# A nanobody against a Bifidobacterium IrrE-like protein

The surface this nanobody covered was a stretch of strands and a short helix, flanked by loops, on an IrrE N-terminal-like domain-containing protein from Bifidobacterium. All structures and binding effects here were model predictions, and experiments might show otherwise.

Target: MIPITPGMSYERMSDTALAANPQLTIELAILPGDIAGVCCPSLDTILIDQRQTDTRKRCALAHELVHYRHGDDTTSGWAGAKAEHRCRRQTALLLVNPAEYAIAEAMYDGDVYRIAAELDVTTQIIHDWQHILREATAQTEQFV

Starting nanobody: EVQLVESGGGLVQAGGSLRLSCVASGISLDGFQTAWYRQPPGNERDWVATIIFDVTKYADSVKGRFTVSRDNAKNTLYLQMNSLEPEDTATYYCWDKASKIWGQGTLVTVSS

Predicted structure:
Amino acid sequence: MIPITPGMSYERMSDTALAANPQLTIELAILPGDIAGVCCPSLDTILIDQRQTDTRKRCALAHELVHYRHGDDTTSGWAGAKAEHRCRRQTALLLVNPAEYAIAEAMYDGDVYRIAAELDVTTQIIHDWQHILREATAQTEQFV
Amino acid sequence: EVQLVESGGGLVQAGGSLRLSCVASGISLDGFQTAWYRQPPGNERDWVATIIFDVTKYADSVKGRFTVSRDNAKNTLYLQMNSLEPEDTATYYCWDKASKIWGQGTLVTVSS
């Protein structure tokens, strides 16, 4: 269970996850290359790259918590296209408040960089959210 | 061909120390997770220690006595075993999660 909300800081998100999962450890470490985080469910361990901004750490932690919920191990490399697509979608659903997104989109005329800054997420989260909206529009058209 | 080859096992007195090595060929151990397991005589293989990048995790039975480390330049995983007890007698295996390859094992015998 991932009881996080869009407004949570990295620290609060970490504390909340640890309270909900007593065996889980969340550790900051220097990870190689551009790896933002990894998840090893069998050892109840999440590592987050410490060299990231608070915004990036917040998004990375949410992402790895989704992997943890699904039992995805990313410590042997990429979890696979299907698992990563699911994880990106669910992470965006956790971190984006739809009402706040709508206000920011109108305010910044769809500028992804300014919307991301306003919502304290990465541009990847905004892209993933927009993909969810396109799916919802397509599904509604099928019902008409 | 991918291989993991353990070495450094042998007979040691209780309270002694040994350092095991696991040299990889055909793969790089600078991946995400490598580990040591052991199989006591007549028993199942038990987890001992794991290294994920520079973060280490240990089974409760070996905490404070064993240290896992990795030298990426030598493509080698190490297990430093101190304060050995007869209960540490086992064949020790290294394991690489990415390739799912096990080594052949190295026997450690701890006499009282």

Numbering ran sequentially along each chain rather than by an antibody scheme. Every mutation was in the nanobody, and each step was compared with the working design, the best up to that point.

## 1. Phe32 to Trp

In the presence of Phe32 to Trp, predicted binding appeared enhanced. Both rings at this CDR1 position lay against target Ile35, Thr75, Ser76 and Gly77, so the larger indole probably covered the same patch more fully. Trp32 entered the working design.

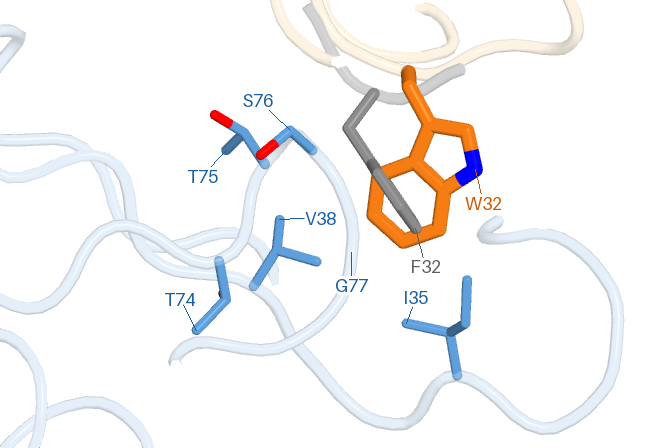
Phe32 to Trp near target Ile35, Thr75, Ser76 and Gly77, with the old side chain gray, the new one orange and target residues blue. Throughout, dashed lines are the polar contacts of just the one model drawn; the text goes by what most predictions agree on, which may be fewer bonds.

## 2. Gln33 to Glu, Thr34 to Ser, Asp54 to Thr

With Gln33 to Glu, Thr34 to Ser and Asp54 to Thr, the binder's modelled hold was weaker. Residue 33 kept one hydrogen bond to target Thr75, but lost the backbone pairing and brought negative charge near target Asp73. That repulsion may have hurt, though it was not tested alone. Positions 34 and 54 had little or no contact.

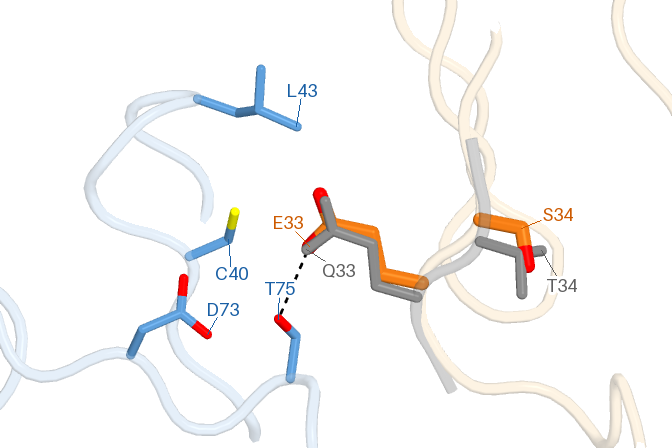
Gln33 to Glu and Thr34 to Ser, with target Asp73 and Thr75.

## 3. Trp32 to Tyr, Ile52 to Asn, Lys97 to Thr

Together, Trp32 to Tyr, Ile52 to Asn and Lys97 to Thr appeared highly detrimental to predicted binding. The variant could not be placed reliably. It had shrunk the CDR1 ring, put a polar amide where Ile52 met target Cys40, Leu47 and Thr75, and removed the CDR3 lysine that paired with target Asp73. Any of these could have contributed.

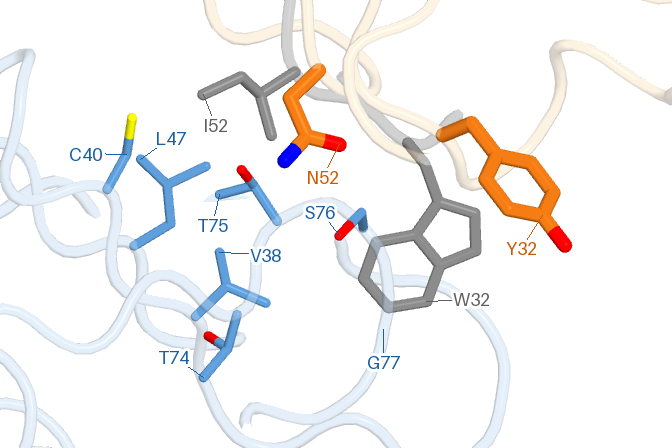
Trp32 to Tyr and Ile52 to Asn, laid onto the earlier pose, with target Cys40, Leu47 and Thr75.

## 4. Ser28 to Thr, Thr50 to Ser

With Ser28 to Thr and Thr50 to Ser present, computed binding improved. Position 28 made no lasting contact either way, and Ser50 in CDR2 only grazed target Leu43, which the threonine had rested against. The contacts did not explain the gain. Both mutations were carried forward.

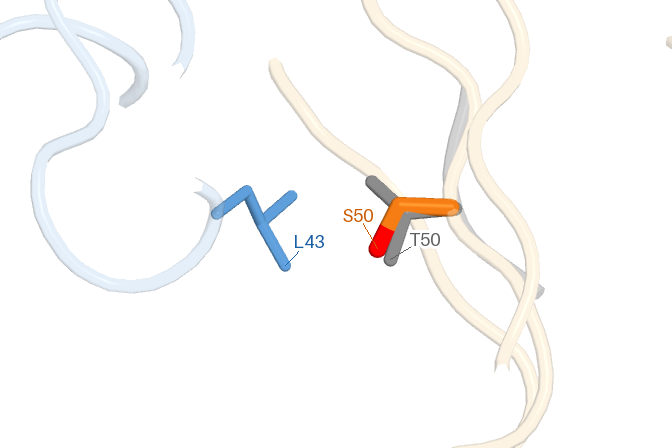
Thr50 to Ser beside target Leu43.

## 5. Gln33 to Met

In the Gln33 to Met variant, the predicted hold was weaker. Methionine preserved the backbone pairing with target Thr75 but replaced the other hydrogen bond with nonpolar contact. CDR2 also lost touch with target Val38 and Leu47, suggesting that the cost spread beyond one bond.

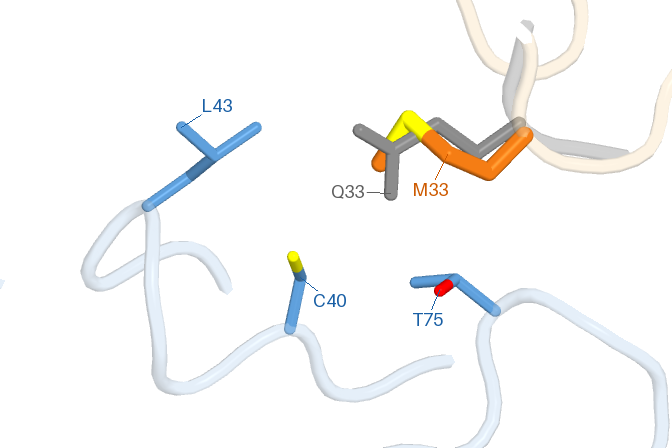
Gln33 to Met, with target Cys40, Leu43 and Thr75.

## 6. Ser50 to Gly

Ser50 to Gly appeared detrimental to modelled binding. The faint contact with target Leu43 vanished, and although Ile52 gained target Cys40, Trp32 and CDR3 both lost packing. A small side chain here may have helped steady its neighbours.

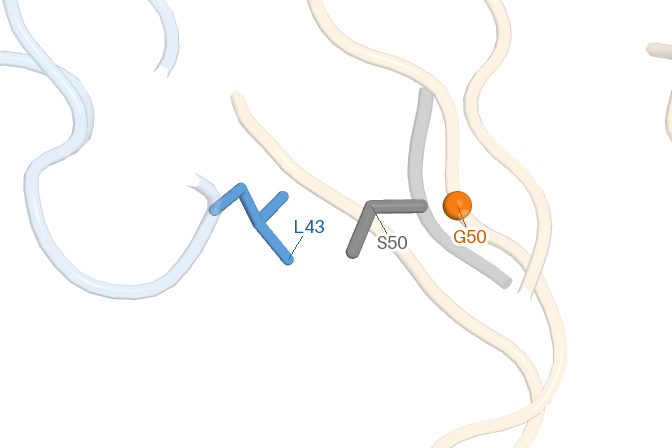
Ser50 to Gly beside target Leu43.

## 7. Ala98 to Ser

In the presence of Ala98 to Ser, predicted binding appeared essentially unaffected. This CDR3 residue traded packing against target Ser76 for a hydrogen bond to its backbone, apparently an even exchange. The working design kept alanine.

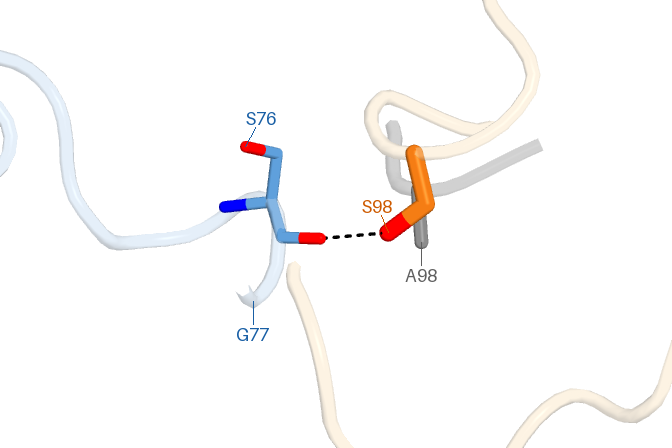
Ala98 to Ser, with target Ser76 and Gly77.

## 8. Trp32 to Tyr, Gln33 to Glu, Ala98 to Glu

With Trp32 to Tyr, Gln33 to Glu and Ala98 to Glu, the computed hold was far weaker. Tryptophan had spread from target Ile35 and Val38 to Gly77, whereas tyrosine reached only Thr75. Glu33 lost its hydrogen bonds and sat near target Asp73, while Glu98 made no stable contact. Lost ring coverage and charge repulsion were both plausible causes.

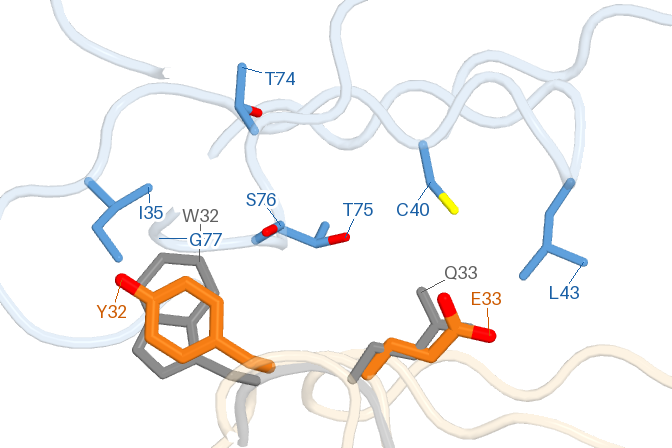
Trp32 to Tyr and Gln33 to Glu, with target Ile35, Thr75, Ser76 and Gly77.

## 9. Ile52 to Asp

Ile52 to Asp appeared severely detrimental to predicted binding. Isoleucine had rested on target Leu47 and Thr75, and with aspartate no dependable complex emerged. Burying a carboxylate there would probably strip away its water without supplying a partner charge.

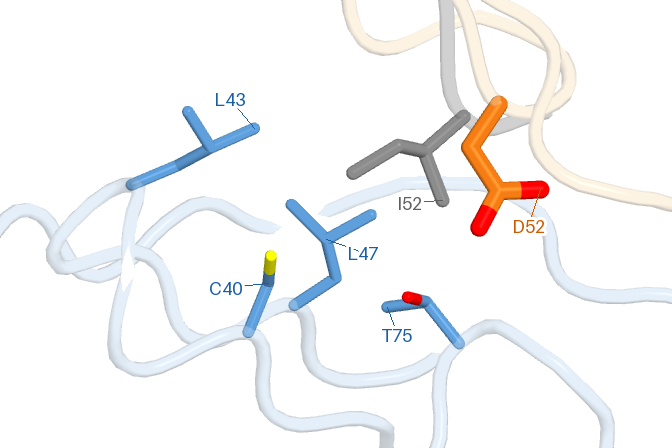
Ile52 to Asp, laid onto the earlier pose, with target Leu43, Leu47 and Thr75.

## 10. Gln33 to Glu, Ile52 to Leu, Ala98 to Glu

In the presence of Gln33 to Glu, Ile52 to Leu and Ala98 to Glu, modelled binding appeared enhanced. Leu52 spanned target Leu43 and Leu47. Glu33 gave up the bonds to target Thr75 and leaned on Leu43, this time without crowding Asp73, while Glu98 left target Ser76. Trp32 shifted from target Ser76 and Gly77 toward Pro32, and Phe53 gained target Leu47.

The binder seemed to have resettled around the two target leucines. Both glutamates had also appeared in step 8, so their surroundings probably mattered, but no single mutation could take the credit. All three joined the working design.

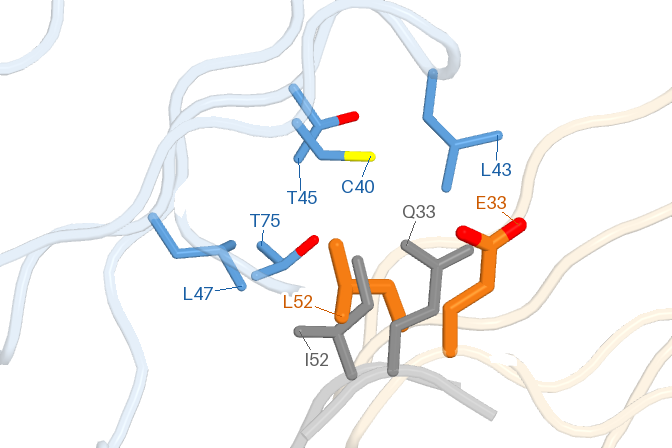
Ile52 to Leu and Gln33 to Glu, with target Leu43, Leu47 and Thr75.

## 11. Gly31 to Glu, Thr34 to Ser

In the variant with Gly31 to Glu and Thr34 to Ser, the predicted hold was much weaker. Neither position touched the target steadily, before or after, though Lys57 lost a hydrogen bond to the backbone of target Leu43. The contacts hardly explained so large a drop, and CDR1 may have changed shape.

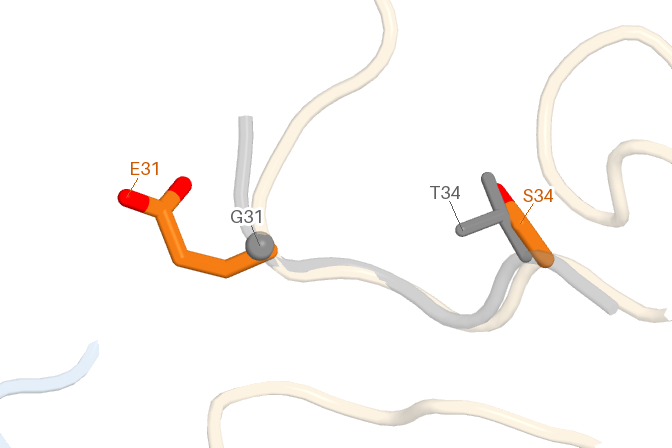
Gly31 to Glu and Thr34 to Ser, with no target residue close enough to be drawn.

## 12. Phe53 to Val, Val55 to Glu

Phe53 to Val with Val55 to Glu appeared strongly detrimental to computed binding. No trustworthy arrangement was found. Phe53 had covered target Leu31, Pro32 and Leu47, which valine would struggle to span. Val55 had lain on target Thr25, Glu27 and Thr45, where a new glutamate might meet repulsion.

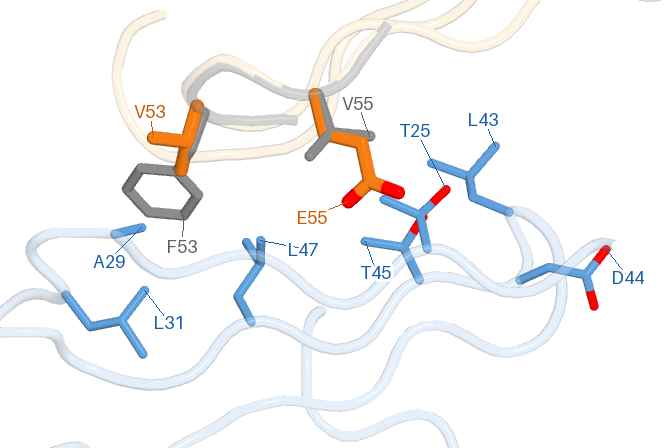
Phe53 to Val and Val55 to Glu, laid onto the earlier pose, with target Thr25, Leu31, Thr45 and Leu47.

## 13. Leu52 to Ser

With Leu52 to Ser, predicted binding appeared greatly diminished. The binder's position became uncertain. Serine was probably too short and polar to bridge target Leu43 and Leu47, so even an uncharged replacement could be costly here.

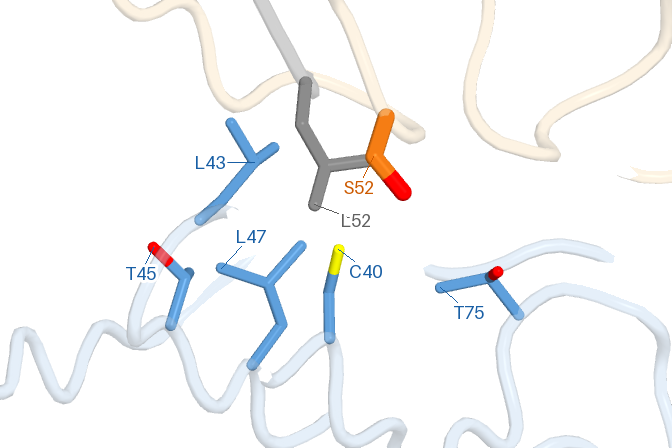
Leu52 to Ser, with target Cys40, Leu43 and Leu47.

## 14. Leu52 to Arg, Val55 to Ala

In the variant with Leu52 to Arg and Val55 to Ala, the modelled hold was far weaker. Again no reliable complex formed. Arginine would bring a long, charged side chain to the target's leucines, while alanine would cover less of the target's strands. The two effects could not be separated.

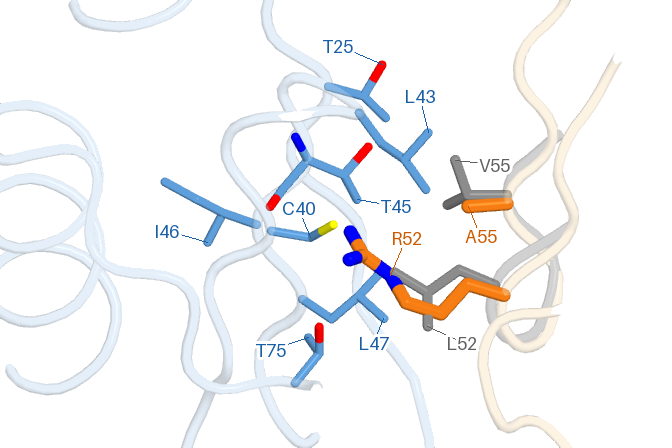
Leu52 to Arg and Val55 to Ala, laid onto the earlier pose, with target Thr25, Leu43, Thr45 and Leu47.

## 15. Glu33 to Ser, Leu52 to Tyr

Glu33 to Ser with Leu52 to Tyr appeared very detrimental to predicted binding. Both original residues had touched target Leu43, and the variant found no convincing placement. Tyrosine may have been too bulky for the site, or serine too short.

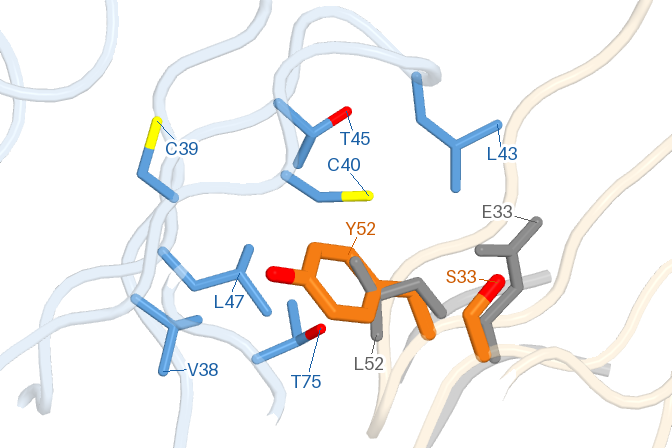
Leu52 to Tyr and Glu33 to Ser, with target Cys40, Leu43 and Leu47.

## What this target wanted

The best design came from step 10 and carried Thr28, Trp32, Glu33, Ser50, Leu52 and Glu98. It was predicted to bind far better than the starting nanobody, with moderate confidence in its interface.

Final nanobody: EVQLVESGGGLVQAGGSLRLSCVASGITLDGWETAWYRQPPGNERDWVASILFDVTKYADSVKGRFTVSRDNAKNTLYLQMNSLEPEDTATYYCWDKESKIWGQGTLVTVSS

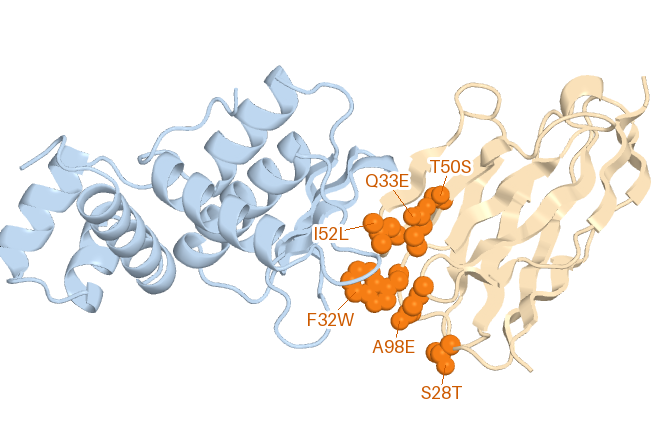
The final complex, with the target pale blue, the binder pale orange and side chains that differ from the start as orange spheres.

The predictions favored a nonpolar centre: a branched aliphatic residue at binder position 52 against target Leu43 and Leu47, and tryptophan at 32 over target Pro32, Ile35, Val38 and Thr75. Phe53 and Val55 extended that cover, Ser50 supplied a small side chain beside target Leu43, and Glu33 was accommodated when clear of target Asp73. Two lysines provided polar anchors, Lys57 to target Thr25 and the Leu43 backbone, and Lys97 to target Asp73 and Thr75, though neither was mutated alone.

The predictions disfavored small polar or charged residues at 52, glycine at 50 and methionine at 33. On evidence from combined mutations only, they also argued against smaller side chains at 32 or 53, negative charge near target Asp73 or Glu27, and changing Gly31 and Thr34 together.